A surface that mixes charged and oily side chains poses a double problem: a binder must cover the oily parts without stripping water from charges it cannot pair. The target here is YebG from Gammaproteobacteria, whose largely helical site presents such a mixture to a nanobody. All structures and binding effects described here are inferred by computation, not observed in experiments.

Target sequence: MAVVAKWMCDRDNSMFDSKKDADAYDKMLELGEQFSELLHRHIPGVDEAKAEEFGIFLARNKDLLAQACKGKPEVLNELISDDDKVHQLAKEA

Starting nanobody: QLQLVESGGGLVQAGGSMRLSCAASRNIRVSEVGWHRQAPGKQRELVAKIFVFTSYYADSVKGRFTISRDNTKNTVYLQMNSLKVEDTAVYYCAADDGITLGDYWGQGTQVTVSS

Predicted starting complex, target first:
Amino acid sequence: MAVVAKWMCDRDNSMFDSKKDADAYDKMLELGEQFSELLHRHIPGVDEAKAEEFGIFLARNKDLLAQACKGKPEVLNELISDDDKVHQLAKEA
Amino acid sequence: QLQLVESGGGLVQAGGSMRLSCAASRNIRVSEVGWHRQAPGKQRELVAKIFVFTSYYADSVKGRFTISRDNTKNTVYLQMNSLKVEDTAVYYCAADDGITLGDYWGQGTQVTVSS
């Protein structure tokens, strides 16, 4: 029998086996909220649900965003074609 | 670790319906969750995927299958209608939680459609 530590993200009470994963999840949700708020404030009439979805989408891709901001905006092209890749990536399973 | 458990598979006659469930061990509201299938001798293929409020479908199942999520049960469903013999496969649930590299996969559930 062993003592098992769990970590909880207090934004939605999700439980993780490692502090690293819980911290990463919490930071992703926090960043997503900030992106969603920016969209809502600066794009009049944007649907709140769509702002949330896009905010989370950006947060999940923060490393690509950081590269783009450091002078490589073309890396964002990887995100523009994701819908096309959904149907084609199944062949590599 | 995100754990996924599929259920709901079995034997069904062509033209019939079946609902698969994928129960997750934690909140999946912001996860990308999909159903894949692998028929004997074929490569595994994406069938349907849900992310937040948007759903995607392979052309071969569009109009017949519906993916949905119940966040209160941490469960994703695949409603399969108008089933064809060609839909026979092992169906897998997969999720990308956005914080770890690679997907989490379930063990799979067999769906067999008889003529």
């Amino acid at each position: 029998m062993a003592v098992v530590a769990k970590w909880m993200c207090d934004r939605d009470n999700s439980m993780f086996d490692s502090k690293k994963d819980a911290d990463a999840y919490d930071k992703m949700l926090e960043l997503g909220e900030q992106f969603s708020e920016l969209l809502h404030r600066h794009i009049p009439g944007v649907d709140e649900a769509k702002a949330e979805e896009f905010g989370i989408f950006l947060a999940r891709n923060k490393d690509l965003l950081a590269q783009a901001c450091k002078g490589k905006p073309e890396v964002l092209n990887e995100l523009i074609s994701d819908d096309d890749k959904v149907h084609q990536l199944a062949k590599e399973a | 670790q995100l754990q996924l458990v599929e259920s709901g598979g079995g034997l069904v006659q062509a033209g019939g319906s079946m609902r698969l469930s994928c129960a997750a061990s934690r909140n999946i509201r912001v996860s990308e969750v999909g159903w894949h299938r692998q028929a004997p001798g074929k490569q595994r293929e994406l069938v349907a995927k849900i992310f937040v409020f948007t759903s995607y479908y392979a052309d071969s199942v569009k109009g017949r299958f519906t993916i949905s999520r119940d966040n209160t049960k941490n469960t994703v469903y695949l409603q399969m209608n108008s089933l064809k013999v060609e839909d026979t496969a092992v169906y897998y649930c997969a999720a990308d939680d956005g914080i770890t590299l690679g997907d989490y996969w379930g063990q799979g559930t067999q769906v067999t459609v008889s003529s």

Residues are numbered sequentially along each chain, not by an antibody scheme. Each candidate is compared with the template, the best design so far.

## Candidate 1

What do F51S in CDR2 and D96E in CDR3 do? The candidate ranks worse. In the template, Phe51 rests against the target's Glu53, Ile56, Phe57 and Arg60, while Asp96 forms a salt bridge with that arginine. Losing the ring plausibly costs packing, but no reliable pose emerges to show this.

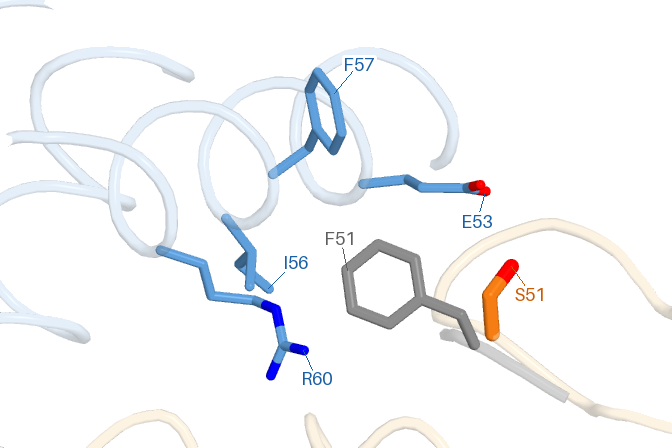
F51S is overlaid on the earlier pose beside target Glu53, Ile56, Phe57 and Arg60, with the old side chain gray, the new orange and target residues blue. Only one of the repeated predictions is pictured each time, with dashes for its possible hydrogen bonds; the text counts only contacts that most of the models share.

## Candidate 2

How does E32P in CDR1 fare with F53V and T54S in CDR2? The trio outperforms the template in silico and replaces it. As the pose shifts, Pro32 settles against target Arg60. Val53 extends packing from target Ala49 to Lys50 and Glu53, and Ser54 adds a hydrogen bond to that lysine. Both backbones now bond to target Glu53, though backbone bonds to Arg60 are lost. No substitution can be credited alone.

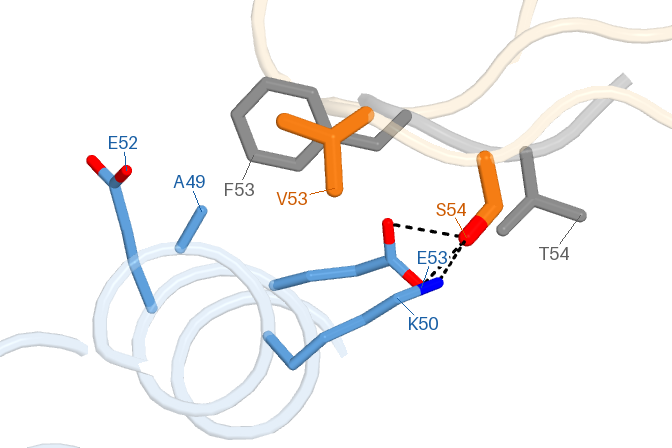
F53V and T54S appear with target Ala49, Lys50, Glu52 and Glu53.

## Candidate 3

What follows from adding acids through S31D in CDR1 and Y56D in CDR2? This candidate ranks better and becomes the template. Unlike the unengaged serine, Asp31 forms a salt bridge with target Arg60, and in the shifted pose the binder's Val30 and Asp96 regain backbone bonds to it. Binder position 56 has no lasting contact either way, so charge pairing is the likelier explanation.

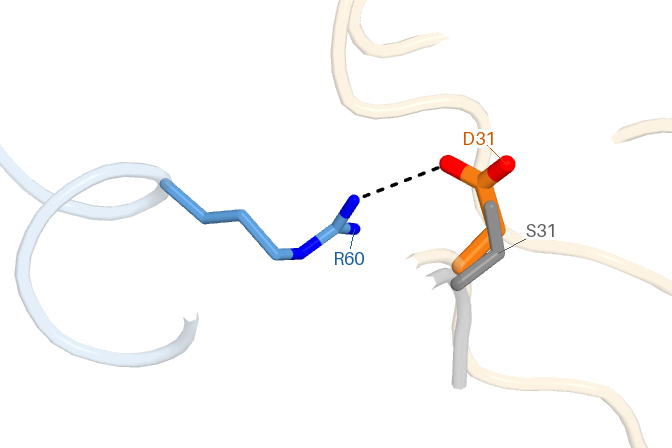
S31D is shown with target Arg60.

## Candidate 4

Do G34R, F51V and L101I, spread across the CDRs, help or hurt? They underperform in silico. The nanobody repositions, and Val51 keeps only target Glu53 among the ring's former partners, suggesting that valine is too small here. Arg34 finds no steady partner, and Ile101 merely grazes target Leu89.

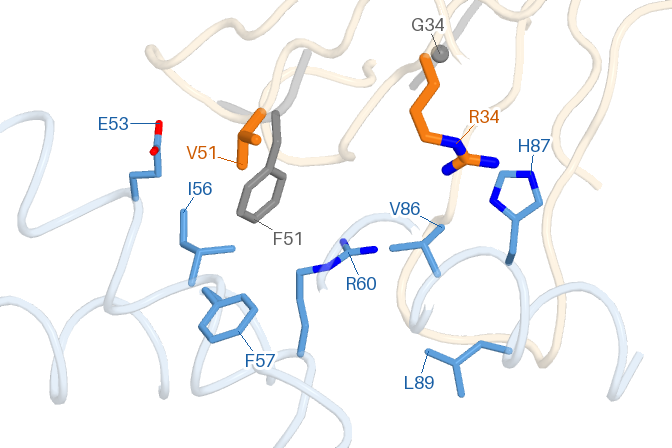
F51V and G34R appear with target residues including Glu53, Ile56, Phe57 and Arg60.

## Candidate 5

What about R29Y in CDR1 with S54T? The ranking is essentially unchanged, and the template stays. Tyr29 trades a salt bridge with target Glu52 for a hydrogen bond and packing, apparently an even exchange. Thr54 retains a hydroxyl and the bonds to target Lys50 and Glu53.

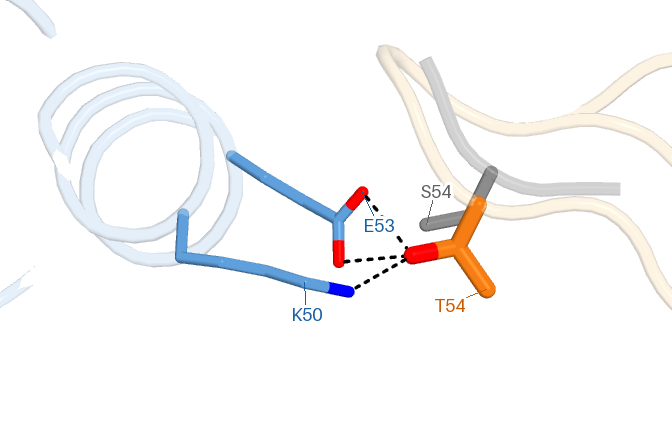
S54T is drawn beside target Lys50 and Glu53.

## Candidate 6

How does the complex respond to R29N and F51Y? The pair is predicted to destabilize it greatly. Asn29 cannot keep the salt bridge with target Glu52, and Tyr51 may push a hydroxyl against the oily target residues Ile56 and Phe57. Without a dependable pose, both explanations remain tentative.

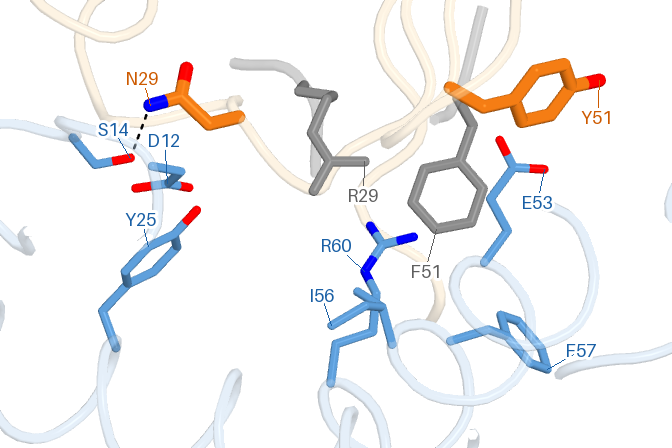
F51Y and R29N appear with target residues including Asp12, Tyr25, Ile56 and Phe57.

## Candidate 7

What happens when V30L in CDR1 and S54Y add bulk? The result ranks far worse and cannot be placed with confidence. The template's Val30 nestles against target Tyr25, Leu29 and Ile56, while its Ser54 bonds to Lys50 and Glu53 opposite. Either spot may lack room for a larger side chain.

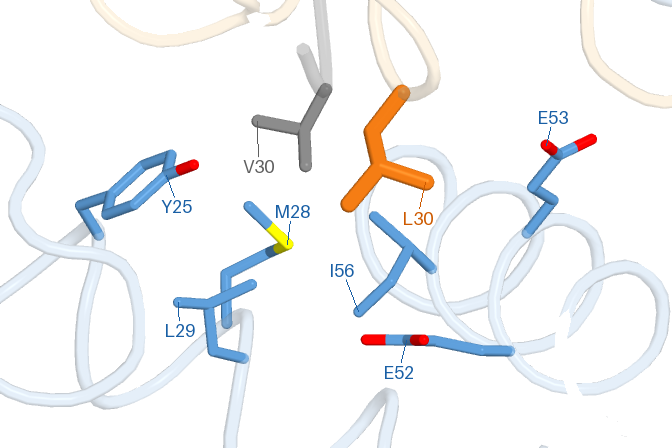
V30L is shown among target Tyr25, Met28, Leu29, Glu52, Glu53 and Ile56.

## Candidate 8

What comes of neutralizing two CDR1 charges with R26V and D31Q? This candidate is expected to be a weaker binder. Val26 gives up the arginine's packing against target Phe16 and only brushes Met15. Gln31 loses the salt bridge with target Arg60, and the backbone bonds to that residue also disappear, suggesting a looser hold on it.

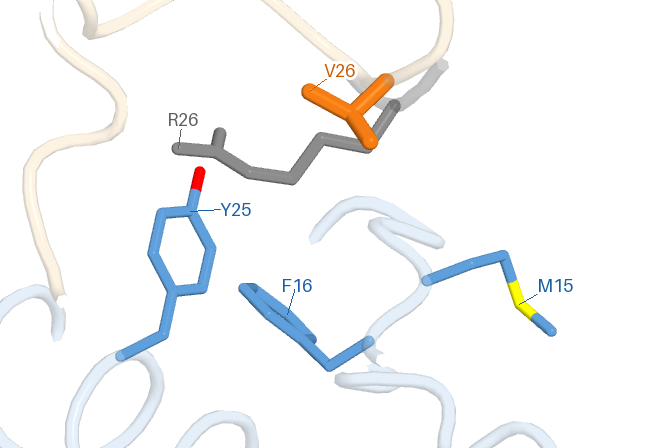
R26V appears with target Met15, Phe16 and Tyr25.

## Candidate 9

Where does D31Y rank when joined by A94I in CDR3? It ranks worse than the template. In an altered pose, Tyr31 leans on target Tyr25, which seems poor compensation for the lost salt bridge with Arg60. Binder position 94 makes no steady contact before or after.

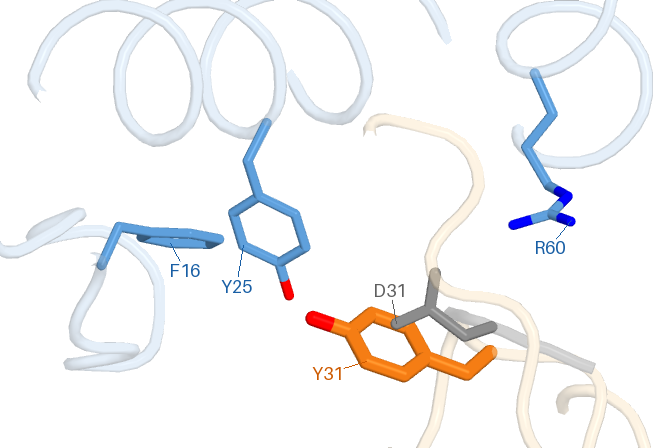
D31Y is drawn with target Phe16, Tyr25 and Arg60.

## Candidate 10

What is the effect of P32E with V52I and V53G in CDR2? The combination underperforms badly in silico, leaving no trustworthy pose. The template's Pro32 contacts target Arg60 and Leu89, while its two valines together cover target Ala49, Lys50, Glu53 and Ile56. Removing proline and introducing glycine may loosen both loops as well as sacrifice packing.

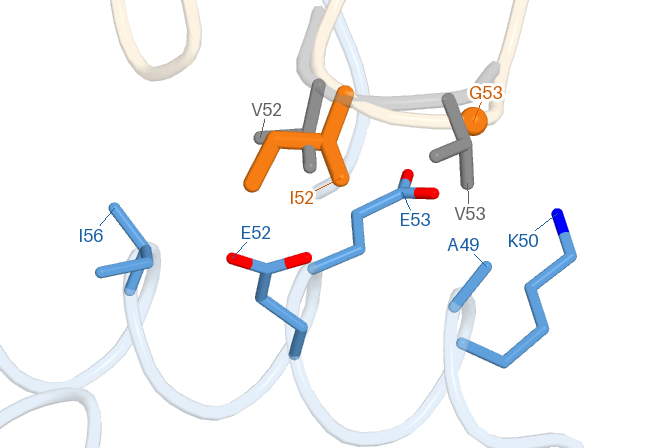
V52I and V53G appear with target Ala49, Lys50, Glu52, Glu53 and Ile56.

## Candidate 11

How do G98A and I99V in CDR3 affect the complex? They are predicted to stabilize it, and both enter the template. Alanine's methyl group lies against target Arg60, which glycine hardly reaches. Val99 keeps target Asp21 and Tyr25 while exchanging Ala24 for Phe16. The loop may fit more closely, though the two contributions cannot be separated.

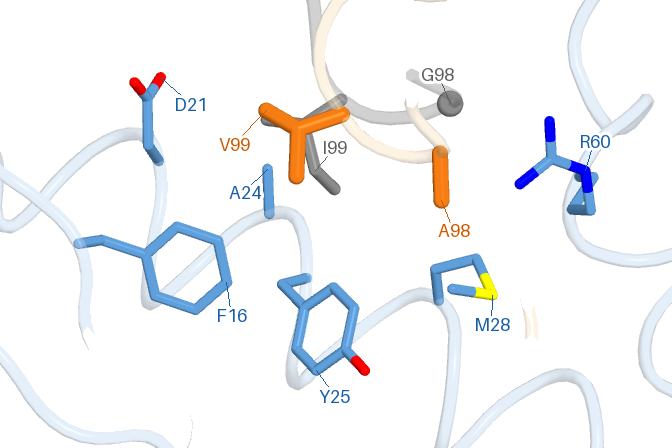
I99V and G98A are shown with target Phe16, Asp21, Ala24, Tyr25, Met28 and Arg60.

## Candidate 12

What if D31G and S54G put glycine in both CDR1 and CDR2? A much weaker binder is expected, with no convincing pose. The substitutions delete the carboxylate that pairs with target Arg60 and the hydroxyl that bonds to target Lys50 and Glu53. Added flexibility may compound those losses.

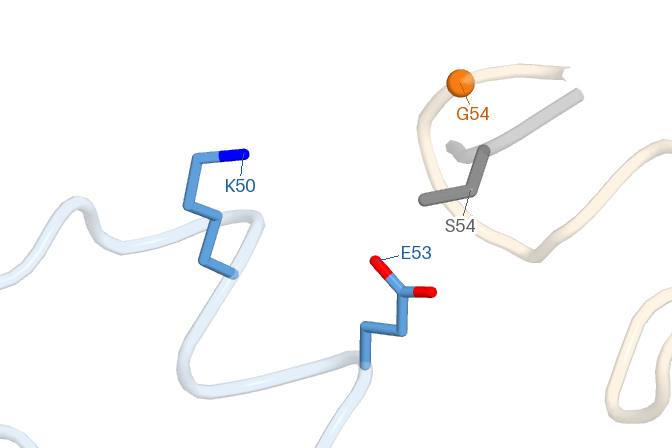
S54G appears beside target Lys50 and Glu53.

## Candidate 13

How do two tyrosines fare, R26Y in CDR1 and D97Y in CDR3? Together they rank worse. Tyr26 hydrogen-bonds to target Asp17 but loses the arginine's packing against Ser14 and Phe16, while binder position 97 stays peripheral. The binder's Asn27 and Arg29 gain polar partners, so the contacts do not clearly explain the decline.

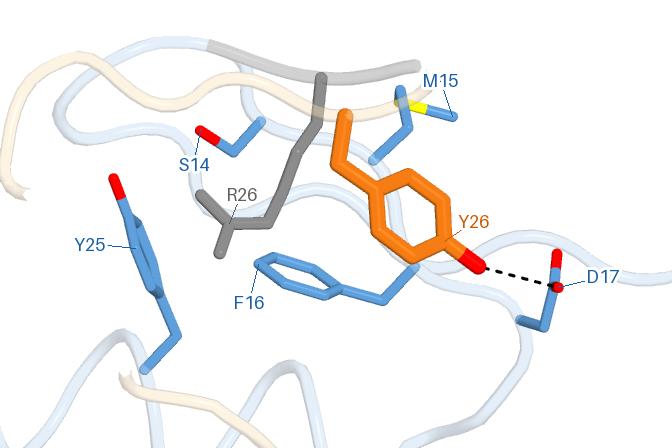
R26Y is drawn with target Ser14, Met15, Phe16, Asp17 and Tyr25.

## Candidate 14

What do F51V and V53K do alongside D103F in CDR3? They are predicted to destabilize the complex severely, and the new contacts are uncertain. Valine again removes the broadly packed Phe51 ring, while a long, charged lysine replaces the compact side chain beside target Ala49 and Glu53. The binder's Asp103 only skims target Leu89, making CDR2 the likelier source of trouble.

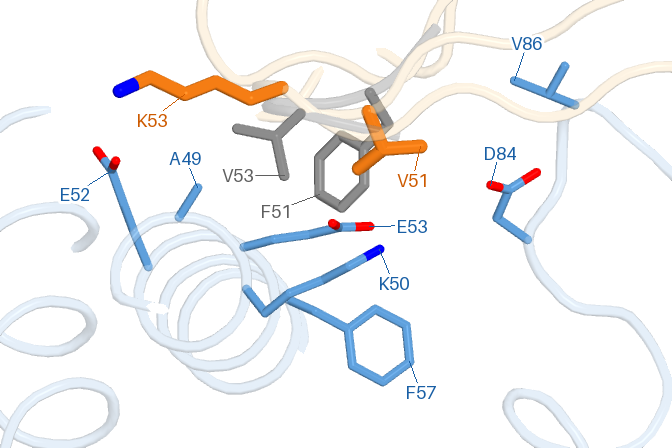
F51V and V53K appear with target residues including Ala49, Lys50, Glu53 and Phe57.

## Candidate 15

What results from I28V in CDR1 with D96N? This candidate is expected to be a stronger binder, and both substitutions are kept. Asn96 replaces the salt bridge to target Arg60 with a hydrogen bond and preserves the backbone bond. With the binder's Asp31 already pairing that charge, a neutral amide may be cheaper to bury. Binder position 28 still lacks a steady contact but could act indirectly, and framework Leu46 gains packing against target Val86.

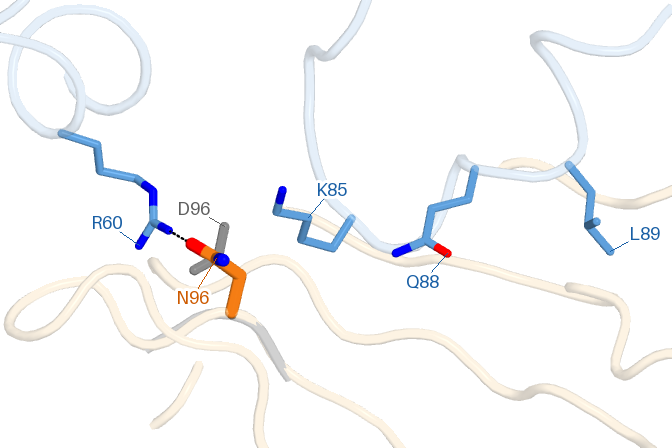
D96N is shown with target Arg60, Lys85, Gln88 and Leu89.

## Candidate 16

What happens when D31S and A98G restore two starting residues? The candidate underperforms in silico, so the template stands. Ser31 and Gly98 scarcely reach target Arg60, giving up the salt bridge and alanine's packing against Arg60 and Tyr25. This suggests that those contacts jointly matter.

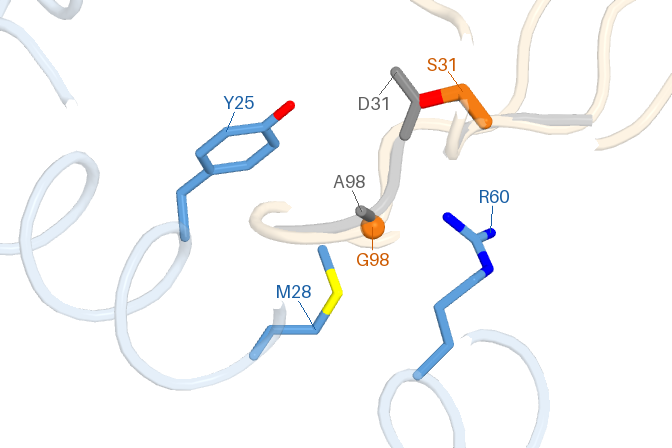
A98G and D31S appear with target Tyr25, Met28 and Arg60.

## What the target wants

Candidate 15 is the best overall, carrying I28V, S31D, E32P, F53V, T54S, Y56D, D96N, G98A and I99V. It ranks far better than the start, and its interface is predicted with moderate confidence.

Final sequence: QLQLVESGGGLVQAGGSMRLSCAASRNVRVDPVGWHRQAPGKQRELVAKIFVVSSDYADSVKGRFTISRDNTKNTVYLQMNSLKVEDTAVYYCAANDAVTLGDYWGQGTQVTVSS

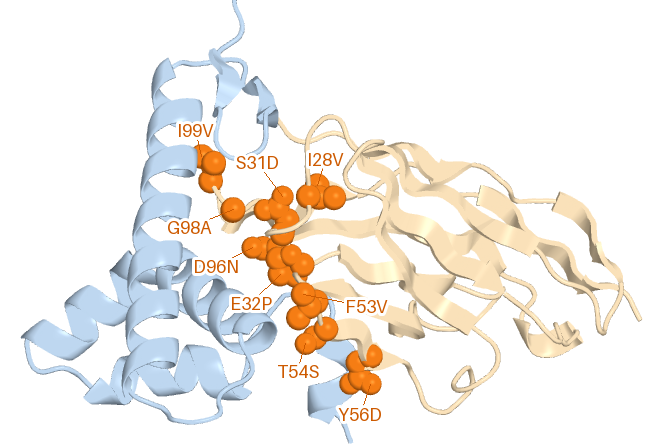
The final complex shows the target in pale blue and the binder in pale orange, with changed side chains as orange spheres.

The predictions favor surrounding target Arg60 with complementary binder groups: an acid at 31, a hydrogen-bonding amide at 96, and compact packing from Pro32 and Ala98. They also favor keeping the binder's Val30 against target Tyr25, Leu29 and Ile56, and its Phe51 against Ile56 and Phe57. Near target Lys50 and Glu53, the preferred binder has valines at 52 and 53 and a small hydroxyl side chain at 54. Its Arg26 and Val99 cover target Phe16 and Tyr25, respectively.

Designs rank worse when they replace Phe51, Asp31 or Arg26, enlarge positions 30 and 54 together, or put glycine at 53 or 54. Because every candidate combines substitutions, these are inferred preferences, firmest where they recur, at binder positions 31 and 51.